The target was a dihydrodiol dehydrogenase from Pseudomonadota, or possibly one domain of it. The site was mostly a surface of strands with adjoining loops, mixing acidic and basic side chains with hydrophobic patches.

Target sequence: MSGETTTPITELAAPFGQEIQLHDVALEDGVKMMRVRIRERSRFTVFDIDPATAKAWGHAMTAWAEATGTLTGMFEDTQND

Starting antibody Fv: VH: EVQLVQSGAEVKKPGASVKVSCKASGYTFTRYWMYWVRQAPGQGLEWIGEIHPGSGTTNFNEKFKSRATLTVDTSTSTAYLELSSLRSEDTAVYYCARRPVRYYWGQGTLVTVSS VL: DIQMTQSPSSLSASVGDRVTITCKASQNIDFDLAWFQQKPGKAPKGLIRSASLLTSGVPSRFSGSGSGTDFTLTISSLQPEDFATYYCQQTYSDSDTFGQGTKVEIK

Backbone model:
Amino acid sequence: MSGETTTPITELAAPFGQEIQLHDVALEDGVKMMRVRIRERSRFTVFDIDPATAKAWGHAMTAWAEATGTLTGMFEDTQND
Amino acid sequence: EVQLVQSGAEVKKPGASVKVSCKASGYTFTRYWMYWVRQAPGQGLEWIGEIHPGSGTTNFNEKFKSRATLTVDTSTSTAYLELSSLRSEDTAVYYCARRPVRYYWGQGTLVTVSS
Amino acid sequence: DIQMTQSPSSLSASVGDRVTITCKASQNIDFDLAWFQQKPGKAPKGLIRSASLLTSGVPSRFSGSGSGTDFTLTISSLQPEDFATYYCQQTYSDSDTFGQGTKVEIK
Repeated sequence: MSGETTTPITELAAPFGQEIQLHDVALEDGVKMMRVRIRERSRFTVFDIDPATAKAWGHAMTAWAEATGTLTGMFEDTQND
Repeated sequence: EVQLVQSGAEVKKPGASVKVSCKASGYTFTRYWMYWVRQAPGQGLEWIGEIHPGSGTTNFNEKFKSRATLTVDTSTSTAYLELSSLRSEDTAVYYCARRPVRYYWGQGTLVTVSS
Repeated sequence: DIQMTQSPSSLSASVGDRVTITCKASQNIDFDLAWFQQKPGKAPKGLIRSASLLTSGVPSRFSGSGSGTDFTLTISSLQPEDFATYYCQQTYSDSDTFGQGTKVEIK
């Protein structure tokens, strides 16, 4: 059994060609992290955030999107299958 | 509701060029990559290249890089593949496809290259 | 270029069978692998992306697993509409490649 287990959660398409991938990372000691992997063609930016950071980011992003989307009214949702 | 509708079949002679169109609807055209893939009769899928309509960025299979041109017209939400210096080996069904997240494929365009 | 090798190239199976198709990458592609189904005369249809994320509307009998170089598509109980050719595709590099395909035929 390896030292960590990684499972894909979702992927998103940003408007300028970046692909955002979220992975669940479970370490042997029971620690859970979310791995954020951003693809720009063959370049990858990868970092892990803890549940508290993920929650704070998600809340701020949601609040901004709701306020901005209402004003523009024209943004298409990024689809997550 | 997402649709990719391609132009009709083409018959070409060796040495000619072909331009296949792919009209997108039901989504924000500039947000997603547009792929081009071909399939020769009885064969598998072969990736030709991709274009991001929002940035204009392209990537190509090296096999096609010298002969393939990918363009978009964002005002009509249409992507184009142009393949030049056609040979009989270029006879295939040509597909456009949207990526990432959910994949959607056009219906295919048969290009026949014969003398 | 990253080579994608599918196994088997073809198989015969009966309705209700469990079918397993493998795809092997010539180098690490992380989770950047998709599976497609294609029926004769039709465009391919996306089944799975990111190795294991099922596309909405695709029956739950389809599943994908793997990471790195070794990937598997599983059909838990084959149905009549599942007789088709299946392709994997890597999207890790700037030059995507497909596996050669696996034809699933009725026994």

Every structure here was predicted, and every binding outcome was computed from those models rather than measured. Residues marked HC or LC belong to the antibody's heavy or light chain, each numbered sequentially; unmarked residues are the target's.

## Trial 1

We begin with threonine in place of HC Ser55, aspartate in place of HC Thr57 and glutamine in place of HC Arg102. The old residues grazed Phe16, rested against Arg41 and lay against Asp81, respectively.

The result was a predicted gain, and this became the running best. HC Thr55 packed against Phe16, HC Asp57 formed a salt bridge with Arg41, and HC Gln102 stayed against Asp81. The added methyl group or the charge pair may have helped.

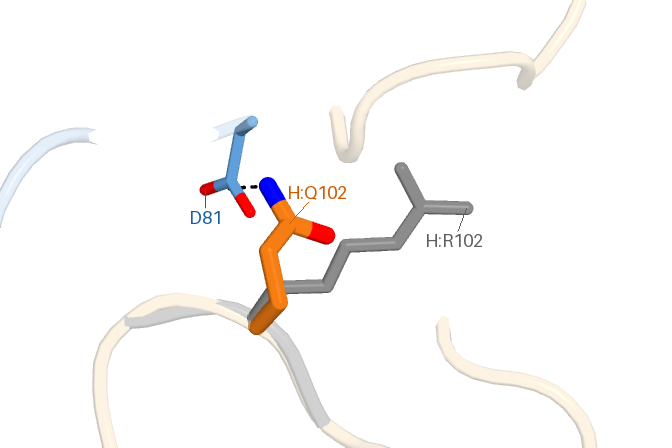
Glutamine in place of HC Arg102 beside Asp81, with the old side chain gray, the new one orange and the target blue. Only one of the repeated predictions is pictured each time, with dashes for its possible hydrogen bonds; some don't hold up in repeat predictions, and the text doesn't count them.

## Trial 2

Next came lysine in place of HC His52, histidine in place of HC Pro100 and valine in place of LC Phe31. HC His52 had touched Phe16 and Gly17, HC Pro100 met Ala13 and Glu19, and LC Phe31 covered Thr6, Pro8 and His23.

The design scored far below the running best. Its placement was too uncertain to read contacts from, though disturbing three packing residues together was a plausible cause.

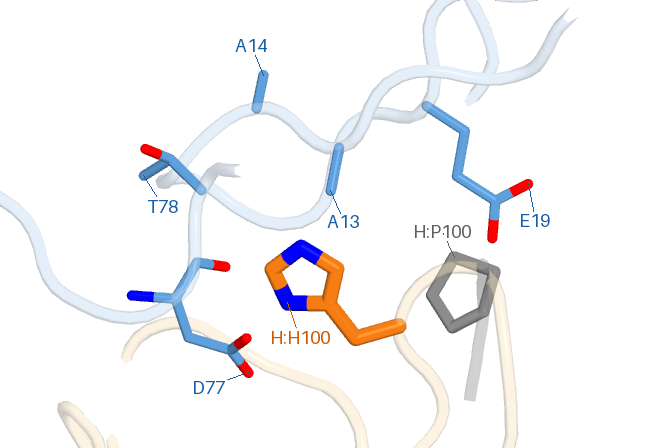
Histidine in place of HC Pro100, with Ala13, Glu19 and nearby target residues.

## Trial 3

This trial put isoleucine in place of HC Arg99, glycine in place of LC Ser50 and leucine in place of LC Tyr92. Their partners had been Glu19 by salt bridge, Glu11 by hydrogen bond and Phe44 by packing.

These changes were predicted to weaken binding. LC Gly50 reached Glu11 through its backbone and LC Leu92 still met Phe44, but HC Ile99 had no lasting contact. The missing salt bridge was the likeliest cost.

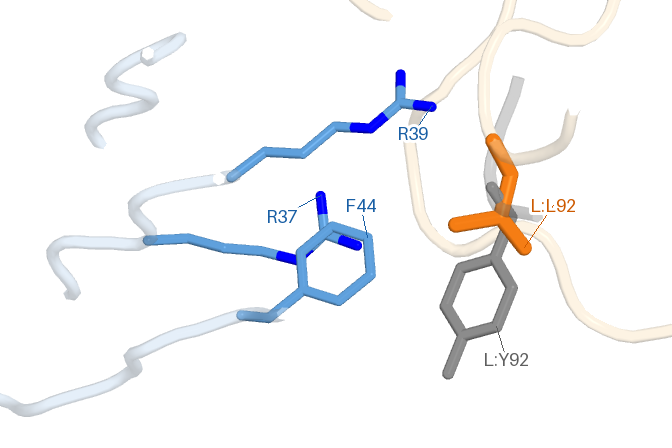
Leucine in place of LC Tyr92, with Arg37, Arg39 and Phe44.

## Trial 4

Here we had glycine in place of HC Asp57, glutamate in place of LC Asp30 and histidine in place of LC Ser95. The aspartates had paired with Arg41 and Arg37, respectively; the serine had no regular partner.

The design scored level with the running best, which stayed. LC Glu30 kept the Arg37 bridge, while HC Gly57 and LC His95 made no stable contact. The Arg41 bridge seemed dispensable, unless another change compensated.

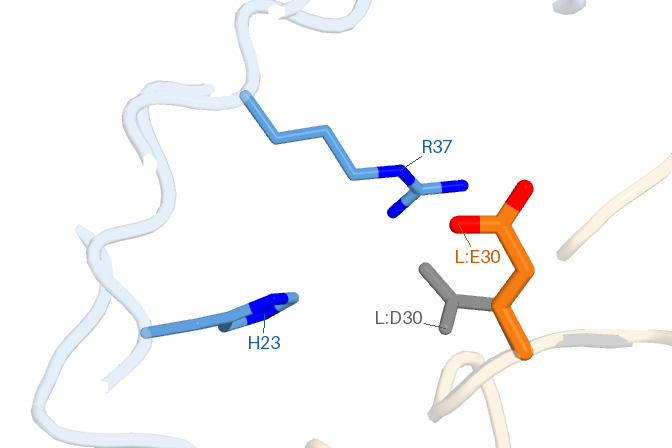
Glutamate in place of LC Asp30, with His23 and Arg37.

## Trial 5

Glutamate in place of LC Asp30, Arg37's partner, returned alongside valine in place of LC Ser95 and histidine in place of LC Asp96, neither of which had consistently touched the target.

The combination was predicted to stabilize the complex and became the running best. LC Glu30 held Arg37, and the other two remained out of contact. LC Asp94 gained a salt bridge to Arg39, suggesting an indirect effect on that loop.

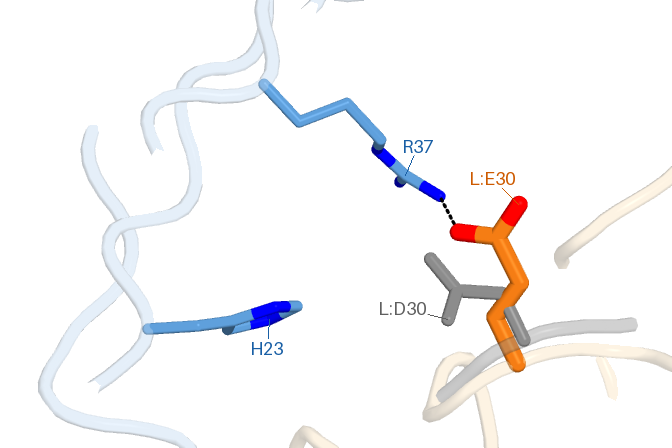
Glutamate in place of LC Asp30, near His23 and Arg37.

## Trial 6

Then came isoleucine in place of HC Thr30, tyrosine in place of LC Phe31 and serine in place of LC Asp94. The threonine had brushed Pro15, the phenylalanine covered Thr6, Pro8 and His23, and the aspartate paired with Arg39.

A predicted loss followed. HC Ile30 found Phe75, but LC Tyr31 left Thr6 and Pro8 for Arg37, and LC Ser94 only skimmed Arg39. The added hydroxyl may have fitted poorly in the phenylalanine's patch.

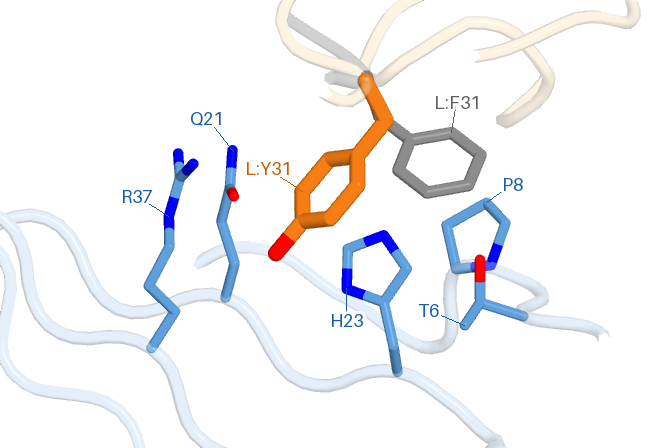
Tyrosine in place of LC Phe31, with Thr6, Pro8, Gln21, His23 and Arg37.

## Trial 7

Consider leucine in place of HC Tyr32, tyrosine in place of LC Leu53 and alanine in place of LC Thr91. The originals, in order, packed on Ala13, lay along Pro8, Ile9 and Thr10, and bonded to Arg39 through the backbone.

This was predicted to destabilize the complex severely. LC Ala91 kept the backbone bond, but HC Leu32 scarcely reached Ala13 and LC Tyr53 traded Ile9 for Glu11. Poorer shape matching at either spot could have been responsible.

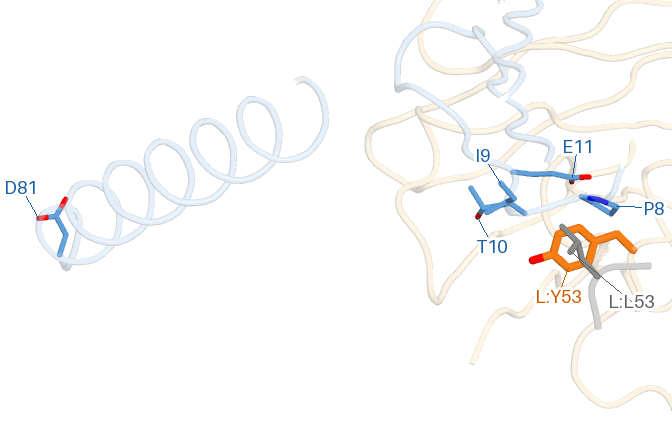
Tyrosine in place of LC Leu53, with Pro8, Ile9, Thr10, Glu11 and Asp81.

## Trial 8

This time the changes were leucine in place of HC Gly56 and histidine in place of HC Tyr103. Neither original had a steady hold on the target.

The pair scored above the running best and replaced it. Neither new residue engaged the target, and the bridge from LC Asp94 to Arg39 disappeared. The contacts did not explain the predicted gain.

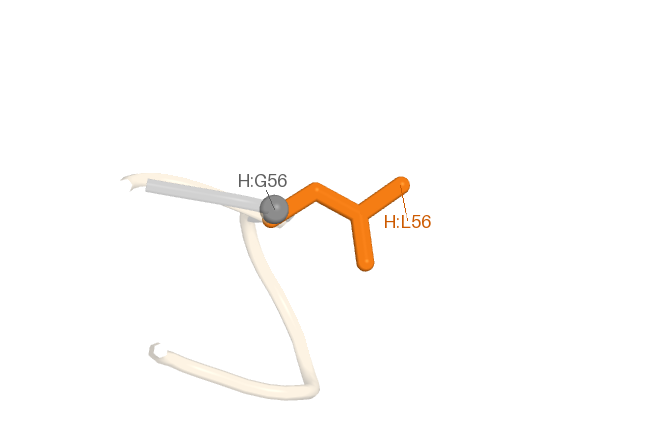
Leucine in place of HC Gly56, with no target residue close enough to draw.

## Trial 9

Asparagine in place of HC Arg98 came with leucine in place of HC Val101. The arginine had no regular target contact; the valine packed on Glu11 and Leu12, its backbone hydrogen-bonding to Glu11.

Binding was predicted to weaken. HC Leu101 met Asn80 instead, HC Asn98 stayed unengaged, and HC Trp33 lost a hydrogen bond to Glu19. The leucine may have been too large, or the arginine may have supported the loop.

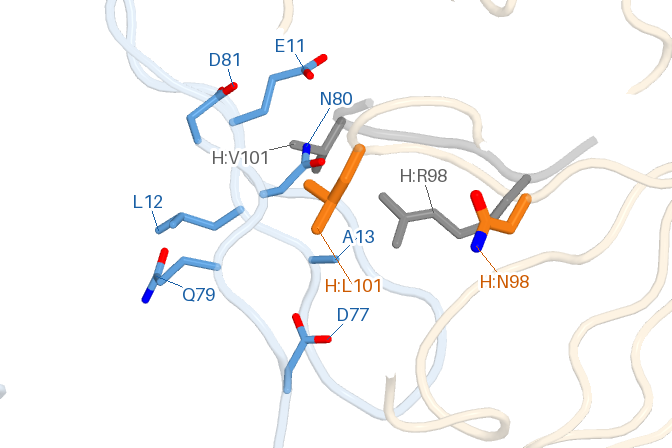
Leucine in place of HC Val101 and asparagine in place of HC Arg98, with Glu11, Leu12, Asn80 and nearby target residues.

## Trial 10

Now take alanine in place of HC Gly26, serine in place of HC Tyr32 and aspartate in place of LC Thr91. The glycine had no partner, the tyrosine rested on Ala13, and the threonine's backbone held Arg39.

The design scored below the running best. LC Asp91 gained a salt bridge to Arg39 but sat near the like-charged Glu19. HC Ser32, HC Arg31 and HC Pro100 all lost Ala13. Repulsion and lost packing probably outweighed the new bridge.

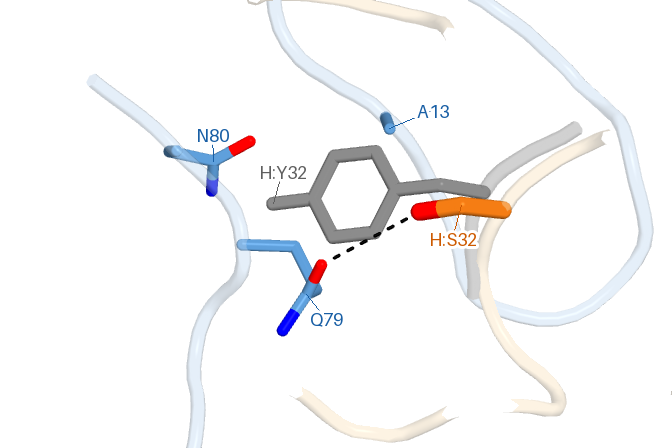
Serine in place of HC Tyr32, with Ala13, Gln79 and Asn80.

## Trial 11

Glycine in place of HC Asp57, Arg41's salt-bridge partner, was now combined with glutamine in place of LC His96, which lacked a steady contact.

Predicted binding was essentially unchanged, and the running best stood. HC Gly57 hardly reached Arg41, LC Gln96 stayed unengaged, and LC Asp94 regained Arg39. Again the Arg41 bridge looked optional, though compensation was possible.

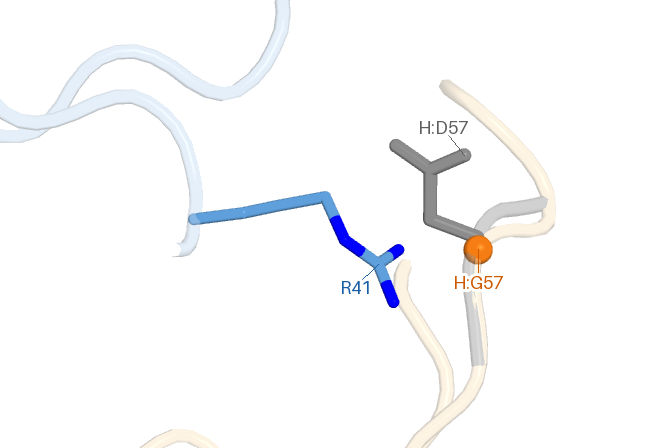
Glycine in place of HC Asp57, beside Arg41.

## Trial 12

One loop received phenylalanine in place of HC Arg98, tyrosine in place of HC Pro100 and histidine in place of HC Val101. The arginine had no target partner, the proline met Ala13 and Glu19, and the valine met Glu11 and Leu12.

The outcome was a predicted loss. The antibody shifted, with HC Tyr100 keeping only Ala13 and HC His101 moving to Asp77. Bulky rings probably could not fit where the compact residues had.

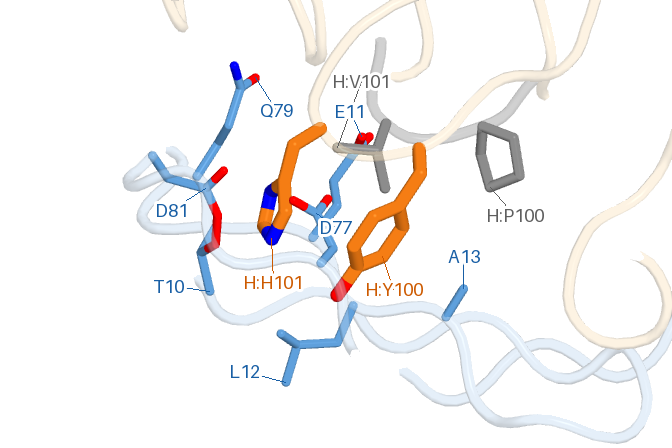
Histidine in place of HC Val101 and tyrosine in place of HC Pro100, with Glu11, Leu12, Ala13, Asp77 and nearby target residues.

## Trial 13

We turn to histidine in place of HC Tyr27, which grazed Asp77, and leucine in place of HC Arg99, which paired with Glu19.

This design fell far below the running best. HC His27 still grazed Asp77, but HC Leu99 made no lasting contact, and HC Trp33 also let go of Glu19. As with isoleucine earlier, a hydrophobic side chain probably could not replace the positive charge facing this acid.

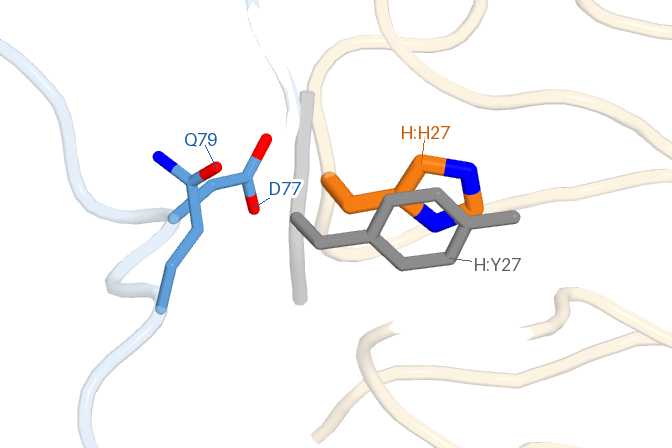
Histidine in place of HC Tyr27, with Asp77 and Gln79.

## Trial 14

These changes were proline in place of HC Thr55, leucine in place of LC Arg49 and histidine in place of LC Tyr92. The threonine had touched Phe16, the framework arginine paired with Glu11, and the tyrosine contacted Arg39 and Phe44.

The predicted loss was large. HC Pro55 and LC His92 kept those contacts, whereas LC Leu49 only brushed Glu11. That broken salt bridge was the leading suspect, although proline might also have strained its loop.

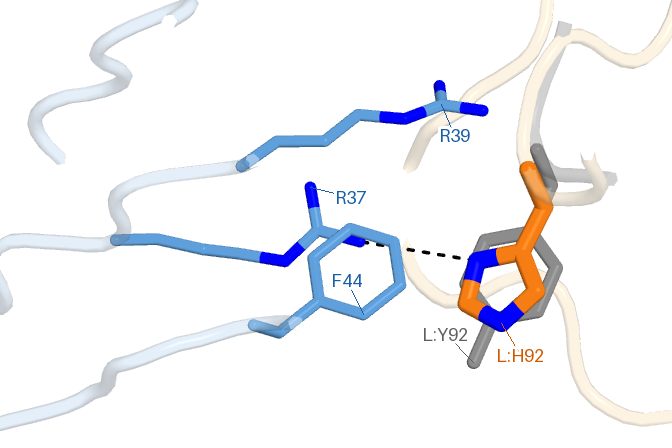
Histidine in place of LC Tyr92, with Arg37, Arg39 and Phe44.

## Trial 15

Here were leucine in place of HC Gly26, methionine in place of HC Pro100 and tyrosine in place of LC Asp94. The glycine had no partner, the proline packed on Ala13 and Glu19, and the aspartate skirted Arg39, Arg41 and Ser42.

The set was predicted to destabilize the complex. LC Tyr94 packed on Ser42, but HC Met100 exchanged Ala13 for Glu11, and HC Val101 lost its packing on Glu11 and Leu12. Proline's compact, rigid ring may have positioned this loop.

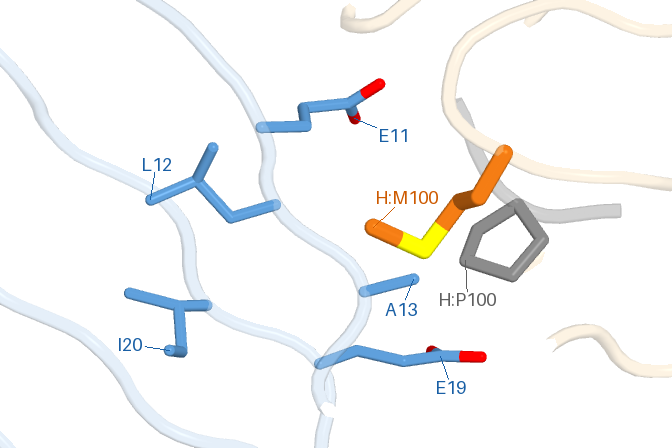
Methionine in place of HC Pro100, with Glu11, Leu12, Ala13, Glu19 and Ile20.

## The overall best design

The best design came from trial 8 and carried the changes from trials 1, 5 and 8. It scored far above the start, with a confidently predicted interface.

Its sequence: VH: EVQLVQSGAEVKKPGASVKVSCKASGYTFTRYWMYWVRQAPGQGLEWIGEIHPGTLDTNFNEKFKSRATLTVDTSTSTAYLELSSLRSEDTAVYYCARRPVQHYWGQGTLVTVSS VL: DIQMTQSPSSLSASVGDRVTITCKASQNIEFDLAWFQQKPGKAPKGLIRSASLLTSGVPSRFSGSGSGTDFTLTISSLQPEDFATYYCQQTYSDVHTFGQGTKVEIK

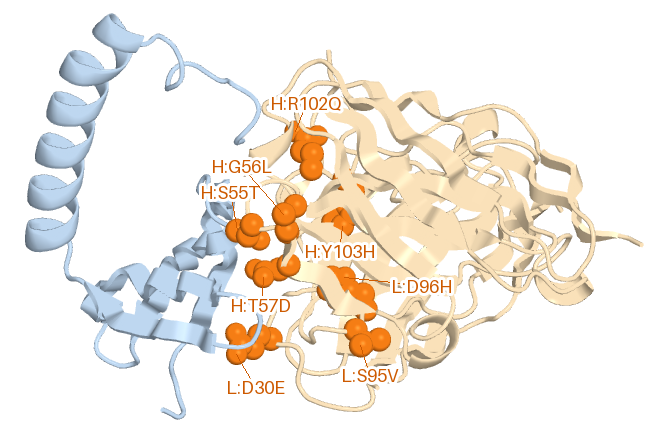
The final complex, with the target pale blue, the antibody pale orange and side chains differing from the start as orange spheres.

So what did this target want? Changes always came in groups, so each preference is an inference. The predictions favored positive charge facing its acids: HC Arg99 at Glu19 and LC Arg49 at Glu11. They retained acids facing its arginines, with LC Glu30 at Arg37 and LC Asp32 at Arg37 and Arg39, while HC Asp57's bridge to Arg41 seemed optional.

For packing, they favored compact HC Pro100 and HC Val101 against the stretch from Glu11 to Ala13, aromatic HC Tyr32 on Ala13, LC Phe31 over Thr6, Pro8 and His23, and aliphatic LC Leu53 along Pro8 to Thr10. LC residues 91 to 93 held Arg39 through their backbone.

The predictions argued against hydrophobic replacements for those two antibody arginines, extra bulk at HC 100 and 101, smaller side chains at HC 32, and an added acid near Glu19.